# Side-chain substitutions in a minibinder against catechol 2,3-dioxygenase

The target was a *Bradyrhizobium* catechol 2,3-dioxygenase, possibly represented here by a single domain.

Target sequence: MLDDAPLTIGIDRVGLAVRDVALSRDFFCECLGWRTVEENQGYPAAFVSDGGGIVTLWQVEGLANCVPFNHRNNVGLRHLALKVANLGALEALHTRAAAWPGTVIELAPRRSSKGTKMRFMVREPGGTRIEFTCMAPAQ

Starting minibinder, 71 residues: QSPFGQAFGSPPELDAFYEKVKNLSPEEQQEEFQKRASEGWRKARRLGFSAKLADALLKRFLEWFKKKISQ

Predicted starting complex, target first:
């Protein structure tokens, strides 16, 4: 019955190694409006969710010697993309992110190359690259 | 005092902030802006303003800052 269907049914969670779990947690929870869902008592990590997905934030073990996030030269994550409900929400989020300590806007809001989406990108305070995207309004 | 004044400051407080930052490097100005702006947004939320109102006040602060720095 499901022989042609993929054997996986979605992303369970995404783990991010970050420079400062508290700063990244505050970005997700206060800037994006996520909440903490489960905490690992024996390890410096934070689990955060918007109700649809889970991101786990893990403190880099050797901050003085950690390898910086580099979406061009490091094998791994180029970015994590998050859906936003509509353009109004995207613009409000961009305003907050632009004002958030330790956040860098790496791509200003713009229509995607195919024109179907609006998006922007940040480097969040813990050092990872996050994209925000919504459906573009009809022209 | 207006909701904007309560969260982000009265005109004299805004003038003082501008004087503090006007001669800083662009990088330092961005850091001071982010510190002040996030403090204002958080204060608006603690004062009980809705997220929608807090966001609108933040946008107003951003527009004010951009005009001041571009002078």
């Amino acid at each position: 019955m499901l022989d042609d269907a993929p054997l996986t049914i979605g992303i369970d969670r995404v783990g991010l190694a970050v420079r400062d779990v508290a700063l990244s947690r505050d970005f997700f929870c206060e800037c994006l409006g996520w909440r903490t869902v489960e905490e690992n008592q024996g390890y410096p990590a934070a689990f955060v969710s918007d109700g649809g997905g889970i991101v786990t934030l893990w403190q880099v073990e050797g901050l003085a010697n950690c390898v910086p996030f580099n979406h061009r030269n490091n094998v791994g994550l180029r970015h994590l993309a998050l859906k936003v409900a509509n353009l109004g929400a995207l613009e409000a989020l961009h305003t907050r992110a632009a004002a958030w300590p330790g956040t860098v806007i790496e791509l200003a809001p713009r229509r995607s190359s195919k024109g179907t989406k609006m998006r922007f990108m940040v480097r969040e305070p813990g050092g990872t690259r996050i994209e925000f995207t919504c459906m573009a309004p009809a022209q | 005092q207006s909701p904007f004044g309560q969260a982000f400051g009265s005109p004299p407080e805004l003038d003082a902030f501008y004087e503090k930052v006007k001669n800083l490097s662009p990088e330092e100005q961005q850091e001071e802006f982010q510190k002040r702006a996030s403090e204002g947004w958080r204060k608006a939320r603690r004062l009980g303003f809705s997220a929608k109102l807090a966001d609108a006040l933040l946008k107003r602060f951003l527009e004010w800052f951009k005009k001041k720095i571009s002078q």

The site on the target comprised the helical residues Asp26, Glu30, Ala92, Thr95, Arg96, Ala98 and Ala99, together with the loop from Trp100 to Thr103. The binder faced it with helices 3 and 4. All structures and outcomes here were computed predictions, and none was measured in a laboratory.

Each variant was built from, and compared with, the parent sequence, meaning the best design up to that point. Substitutions always refer to the binder.

## Helix 3 and the target loop

The first variant was p.Ala37Leu + p.Arg42Lys + p.Ala51Arg + p.Leu62Met. Binder Arg42 had formed a salt bridge with target Glu30 and rested against Trp100. Ala37 and Ala51 had grazed target Ala99 and Arg96, respectively, while Leu62 had no regular contact. Put simply, the set was predicted to make the binder hold far less tightly. No reliable pose emerged. Crowding at position 37 or repulsion between the new arginine and target Arg96 may have contributed.

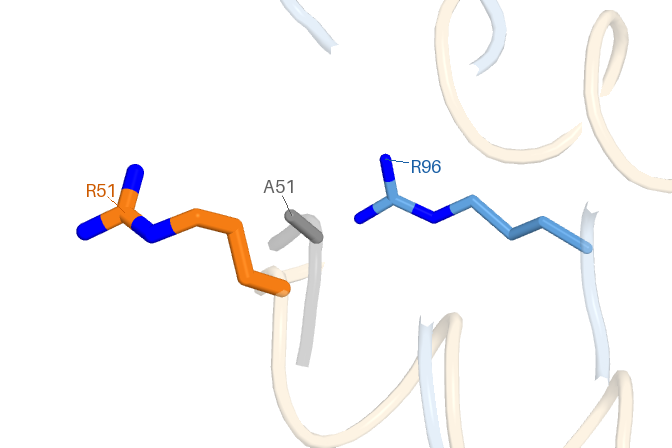
p.Ala51Arg near target Arg96, overlaid on the parent pose, with the old side chain gray, the new one orange and target residues blue. Here and below, any dashes link polar atoms that lie close in one sampled model; the text counts only contacts that most of the models share.

In p.Phe33Ile + p.Gln34Leu + p.Asp55Asn, three contact residues changed. Binder Phe33 had lain against target Ala99, and Asp55 had paired with target Arg96. Gln34 had hydrogen-bonded to the target backbone at Ala98, Trp100, Gly102 and Thr103 while packing against Ala99 through Pro101. Were the binder to adopt all three, the expected result would be a large loss of binding. Its placement became uncertain, plausibly because leucine cannot make those side-chain hydrogen bonds and asparagine lacks the charge for a salt bridge.

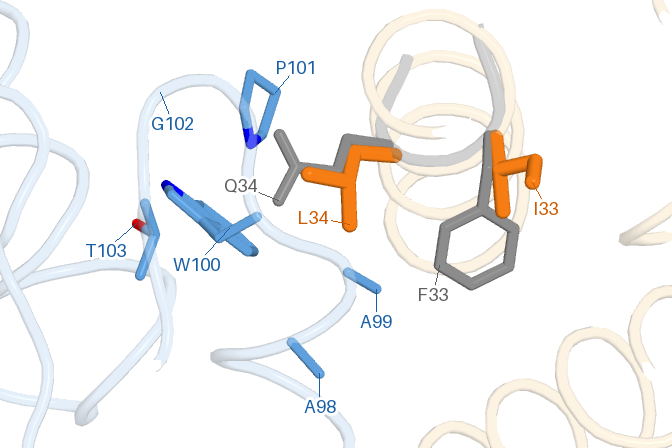
p.Gln34Leu and p.Phe33Ile beside target Ala98 through Thr103, overlaid on the parent pose.

The variant p.Ser38Tyr + p.Trp41Leu + p.Arg42Ile altered the binder's contacts with target Pro101 (Ser38), Arg96 and Trp100 (Trp41), and Glu30 and Trp100 (Arg42). With these in place, predicted affinity fell steeply, and no dependable complex was obtained. Added bulk at 38, the missing ring at 41 and the lost charge at 42 were all possible causes.

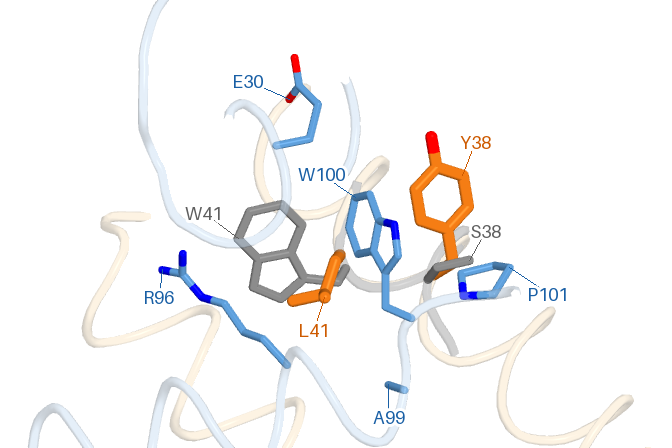
p.Ser38Tyr and p.Trp41Leu with target Glu30, Arg96, Trp100 and Pro101.

The combination p.Phe33Leu + p.Gln34Ala + p.Ser38Leu replaced the binder ring on target Ala99, the amide bonded to the target loop and the serine against Pro101. In short, it gave much weaker modelled binding. The binder had no well-defined position, perhaps because alanine could not reach the loop backbone, although the other substitutions may have shared responsibility.

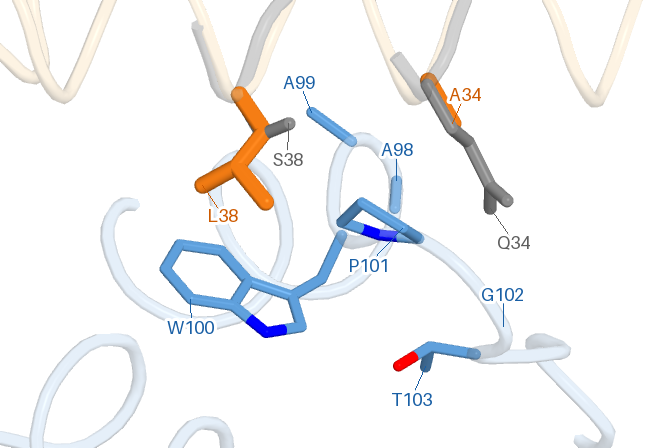
p.Gln34Ala and p.Ser38Leu along target Ala98 through Thr103, overlaid on the parent pose.

In p.Glu39Ala + p.Trp41Phe + p.Leu62Ala, only binder Trp41 had made lasting contacts, with target Arg96 and Trp100. Adopting the set yielded a predicted improvement in binding, and the variant became the parent sequence. Phe41 kept both contacts, binder Ser38 gained one with target Trp100, and neither alanine engaged the target. A smaller ring may have let helix 3 settle more closely, but its effect was not separated from those of the alanines.

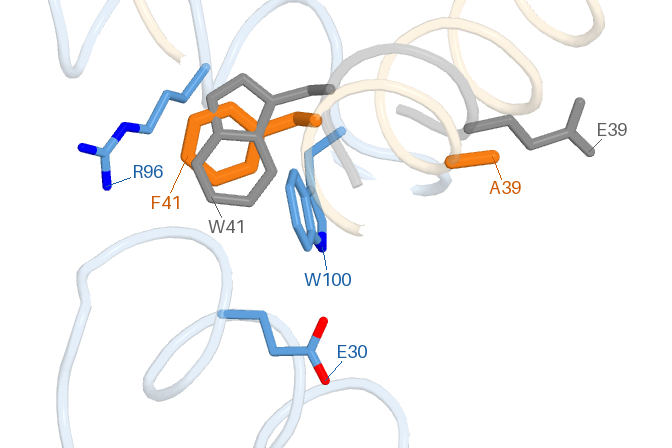
p.Trp41Phe and p.Glu39Ala with target Glu30, Arg96 and Trp100.

## Contacts around the target helix

The variant p.Gln30Leu + p.Gln34Gly + p.Leu58Phe removed the loop-binding Gln34 and changed two other binder residues. Gln30 had brushed target Ala98, and Leu58 had sat against target Thr95, Arg96 and Ala99. Once these were introduced, computed affinity dropped sharply and the pose was unresolved. Glycine offers no side-chain hydrogen bonds and tends to destabilize helices, while phenylalanine may have fitted poorly in leucine's place.

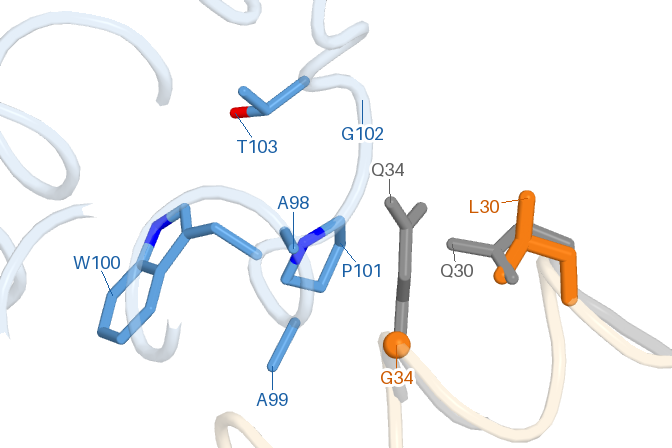
p.Gln34Gly and p.Gln30Leu near target Ala98 through Thr103, overlaid on the parent pose.

In p.Gln30Glu + p.Phe33Met + p.Phe41Trp + p.Lys59Asp, binder Gln30 and Lys59 had only skimmed target Ala98 and Thr95, respectively. Phe33 had covered target Ala99, and Phe41 had met Arg96 and Trp100. Simply stated, this binder was predicted to attach far less firmly, with no credible pose. Tryptophan at 41 had been compatible with the starting complex, so the lost ring at 33 or the added negative charges seemed likelier causes.

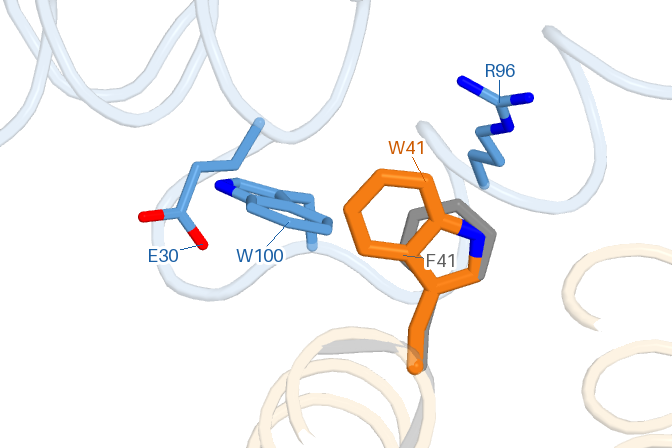
p.Phe41Trp with target Glu30, Arg96 and Trp100, overlaid on the parent pose.

The single substitution p.Leu58Arg replaced the leucine lying against target Thr95, Arg96 and Ala99. If the binder carried it, a severe loss of binding would be expected. No convincing complex formed. The position probably required a compact nonpolar side chain, whereas arginine was longer and brought positive charge beside target Arg96.

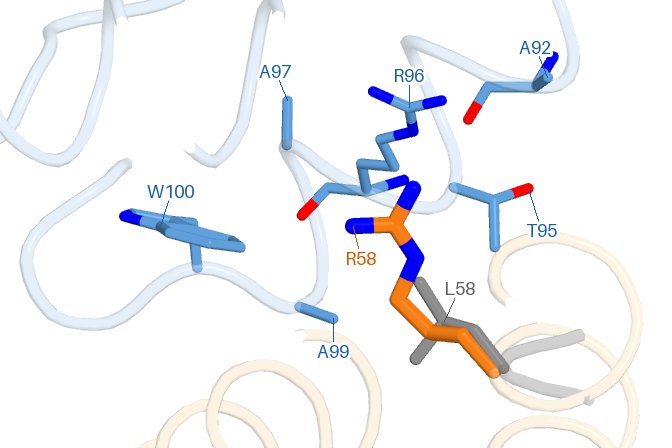
p.Leu58Arg near target Thr95, Arg96 and Ala99, overlaid on the parent pose.

The variant p.Gln34Lys + p.Ala39Glu + p.Glu63Arg changed the glutamine bonded to the target loop and two residues without persistent contacts. On their introduction, predicted affinity held roughly steady, and the parent sequence was retained. Binder Lys34 still packed against target Ala99 through Pro101 but hydrogen-bonded only to the Thr103 backbone. Positions 39 and 63 stayed clear of the target, and binder Leu58 lost contact with target Ala99. Lysine's long chain and terminal donor apparently served as a partial stand-in for glutamine.

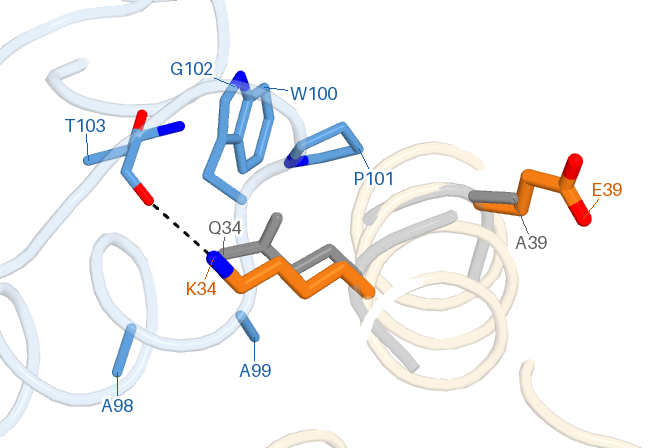
p.Gln34Lys and p.Ala39Glu with target Ala98 through Thr103.

With p.Asp55Glu, the binder's salt-bridge partner for target Arg96 grew by one methylene group. Put plainly, this made the modelled binder adhere much less tightly, and it could not be placed reliably. Because the charge was unchanged, aspartate's shorter reach or lower flexibility probably mattered.

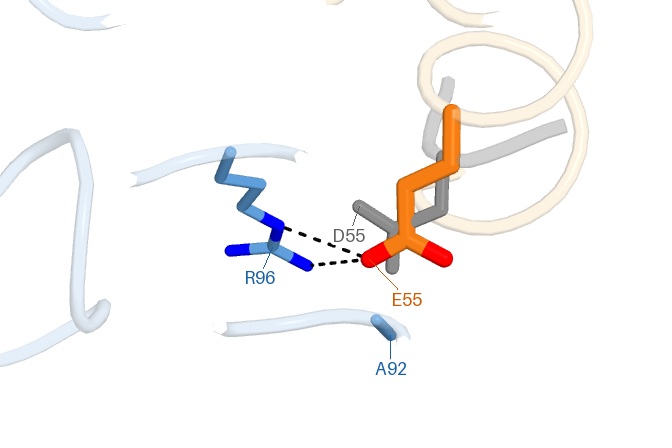
p.Asp55Glu with target Ala92 and Arg96.

## The surface at target Ala99

The substitution p.Phe33Tyr added a hydroxyl to the binder ring resting on target Ala99. Taking it on produced a predicted gain in binding, and this variant became the parent sequence. Tyr33 kept the same contact and showed no new hydrogen bond, so the contacts did not explain the gain. One possibility was that the hydroxyl suited a partly solvent-exposed ring.

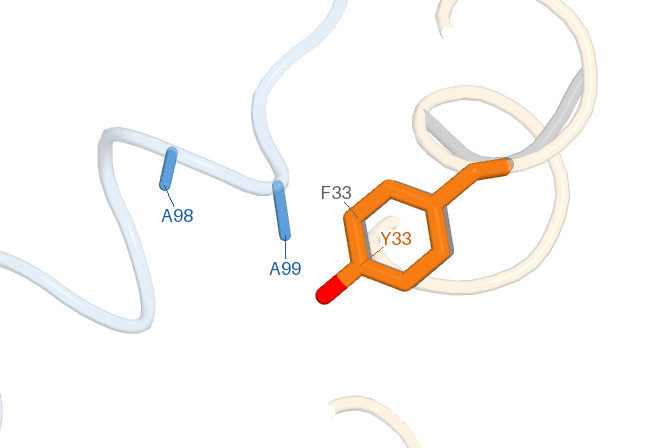
p.Phe33Tyr beside target Ala98 and Ala99.

In p.Ala37Gly, the binder lost a methyl group that had only lightly touched target Ala99. With this change, computed affinity declined greatly. Gly37 remained marginally in contact, and binder Ser38 gained a backbone-to-backbone hydrogen bond with target Ala99. That bond evidently did not compensate, perhaps because glycine loosened helix 3 and filled the space less well.

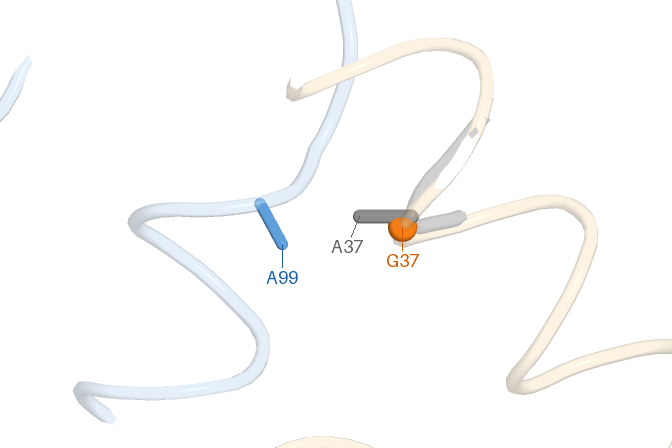
p.Ala37Gly beside target Ala99.

## Polar contacts and the interface margin

The variant p.Gln34Leu + p.Arg42Tyr + p.Asp55Tyr replaced three polar binder residues. Gln34 had bonded to the target backbone at Ala98, Trp100 and Thr103. Arg42 had paired with target Glu30 and touched Trp100, and Asp55 had paired with target Arg96 and touched Ala92. In brief, the predicted hold became far weaker, and no trustworthy pose remained. The simultaneous removal of both salt bridges and the loop hydrogen bonds was the likely reason.

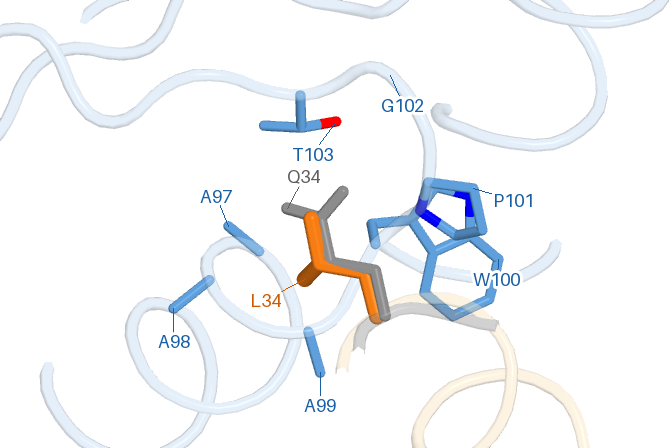
p.Gln34Leu near target Ala98 through Thr103, overlaid on the parent pose.

The substitution p.Ser38Asp changed a small binder residue tucked against target Trp100 and Pro101. Were it adopted, the modelled result would be a major loss of binding. The binder's position was left undefined. This largely nonpolar spot probably had little room for a bigger side chain, particularly a charged one, consistent with the earlier variants containing tyrosine or leucine there.

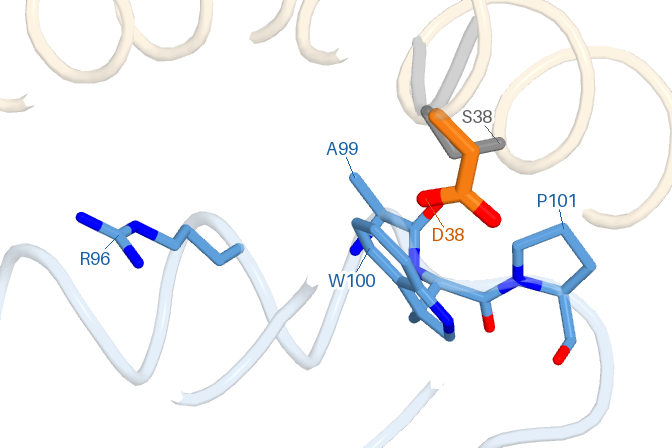
p.Ser38Asp near target Trp100 and Pro101, overlaid on the parent pose.

In p.Gly5Ala + p.Pro11Asp + p.Glu31Lys + p.Ala51Thr, the first three positions had no sustained target contact, and binder Ala51 had grazed target Arg96. When these were introduced, predicted affinity rose, and the variant became the parent sequence. Thr51 touched Arg96 just as lightly and the others stayed off the target, leaving the gain unexplained by contacts. A steadier binder fold was conceivable, since alanine favors helices more than glycine, but no substitution was tested alone.

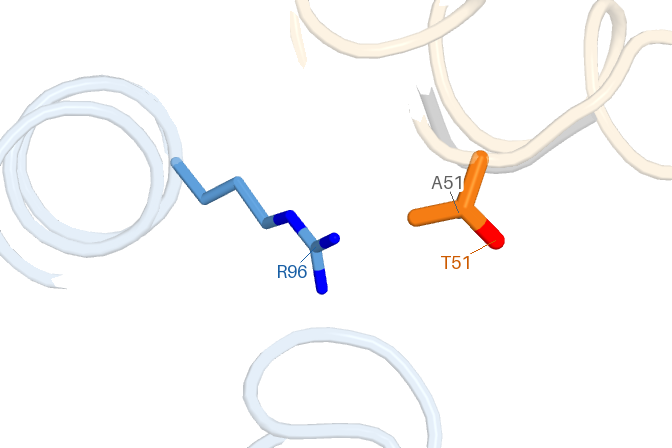
p.Ala51Thr near target Arg96.

The combination p.Tyr33Phe + p.Arg42Phe + p.Asp55Ile altered the ring on target Ala99 and the binder's partners for target Glu30 and Arg96. Stated simply, it was predicted to bind much less tightly, and no secure pose was found. Phe33 had supported a complex before, which pointed toward the two lost salt bridges.

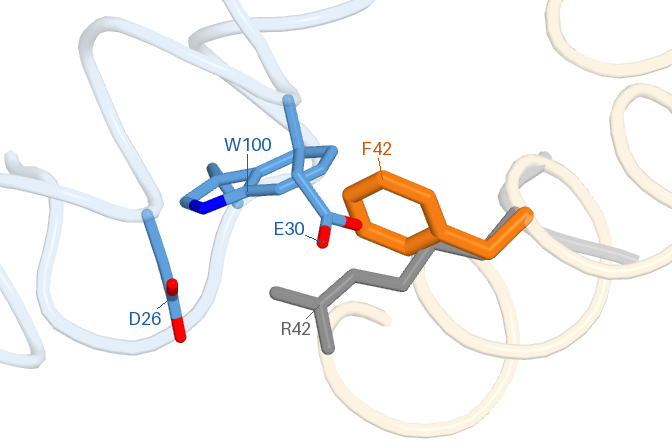
p.Arg42Phe with target Asp26, Glu30 and Trp100, overlaid on the parent pose.

The variant p.Tyr33Ala + p.Gln34Phe + p.Arg42Tyr + p.Leu58Gln affected the binder's contacts with, respectively, target Ala99, the loop backbone, Glu30 and Trp100, and the Thr95, Arg96 and Ala99 patch. Accepting all four would bring a large expected loss of binding. The complex was not reliably modelled. Polar anchors and nonpolar packing had been disturbed together, so no single cause could be assigned.

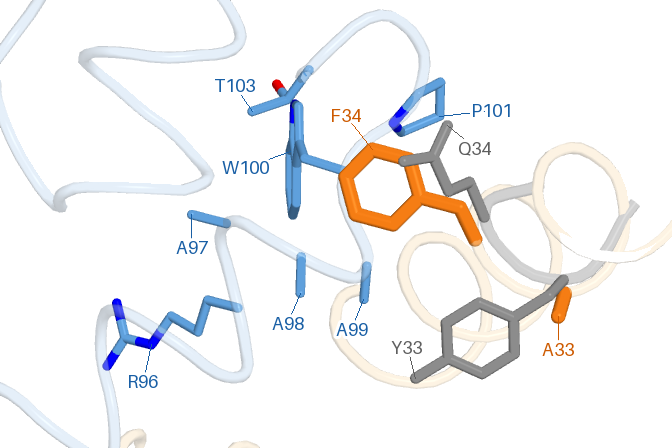
p.Gln34Phe and p.Tyr33Ala near target Ala98 through Pro101 and Thr103, overlaid on the parent pose.

In p.Leu24Met + p.Ala37Gly + p.Thr51Asp, binder Leu24 had lain in a loop with no regular target contact. Ala37 now packed against target Ala99, and Thr51 brushed target Arg96. With the set in place, computed affinity fell heavily and the pose became indeterminate. Gly37 had been unfavorable by itself and probably contributed again, with no sign of rescue from an acid near target Arg96.

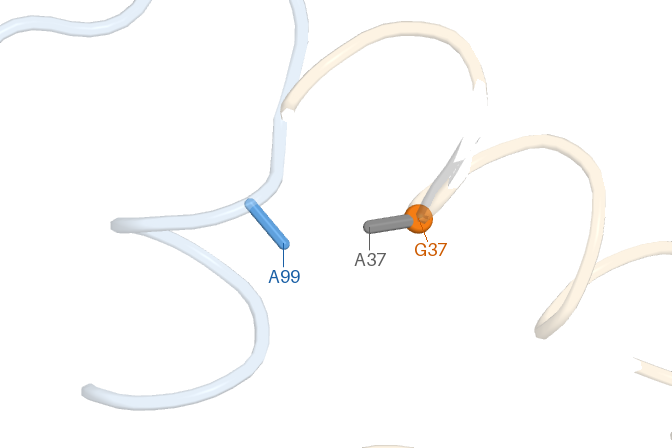
p.Ala37Gly beside target Ala99, overlaid on the parent pose.

The variant p.Gln30Met + p.Phe41Tyr + p.Arg42Gln changed a glancing contact with target Ala98, the ring against target Arg96, and the arginine engaging target Glu30 and Trp100. Put simply, modelled binding became far weaker, without a dependable pose. Neutral glutamine could not preserve the salt bridge, although the hydroxyl at 41 or the methionine at 30 may also have interfered.

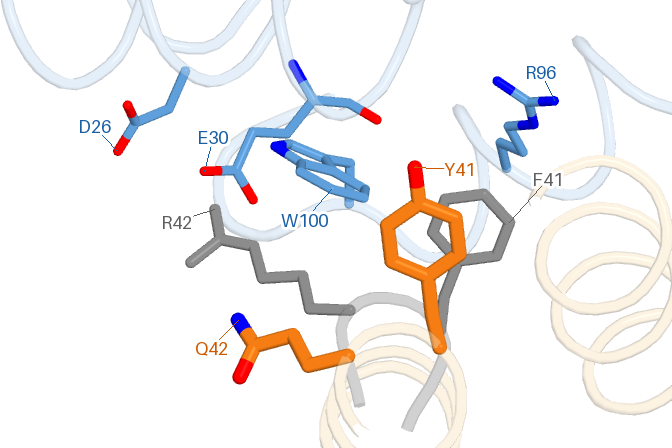
p.Arg42Gln and p.Phe41Tyr with target Asp26, Glu30, Arg96 and Trp100, overlaid on the parent pose.

## The resulting interface

The best design carried p.Gly5Ala + p.Pro11Asp + p.Glu31Lys + p.Phe33Tyr + p.Glu39Ala + p.Trp41Phe + p.Ala51Thr + p.Leu62Ala. It was predicted to bind far better than the starting design, with a confidently modelled interface.

Final sequence: QSPFAQAFGSDPELDAFYEKVKNLSPEEQQKEYQKRASAGFRKARRLGFSTKLADALLKRFAEWFKKKISQ

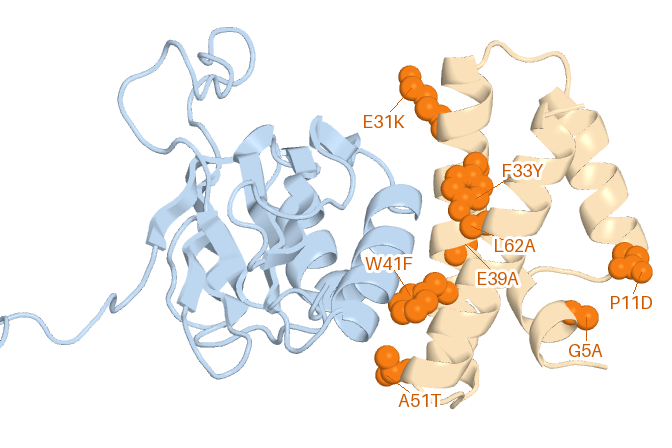
The whole final complex, with the target pale blue, the binder pale orange and side chains that differ from the start shown as orange spheres.

The predictions favored closely fitted nonpolar packing held among three polar anchors. Binder Gln34 donated hydrogen bonds to the target loop backbone, Arg42 paired with target Glu30, and the short acid Asp55 paired with target Arg96. Lysine was tolerated at 34 in one combination, and the evidence for Arg42 came only from variants with several substitutions.

For packing, the predictions favored binder Tyr33 and Ala37 against target Ala99, a small, uncharged Ser38 against Trp100 and Pro101, and Leu58 against Thr95, Arg96 and Ala99. Phe41, against target Arg96, was favored as part of a set. The clearest changes to avoid, each predicted to be very costly alone, were glycine at 37, aspartate at 38, glutamate at 55 and arginine at 58. Every variant that replaced a polar anchor with a nonpolar residue was also predicted to bind far more weakly.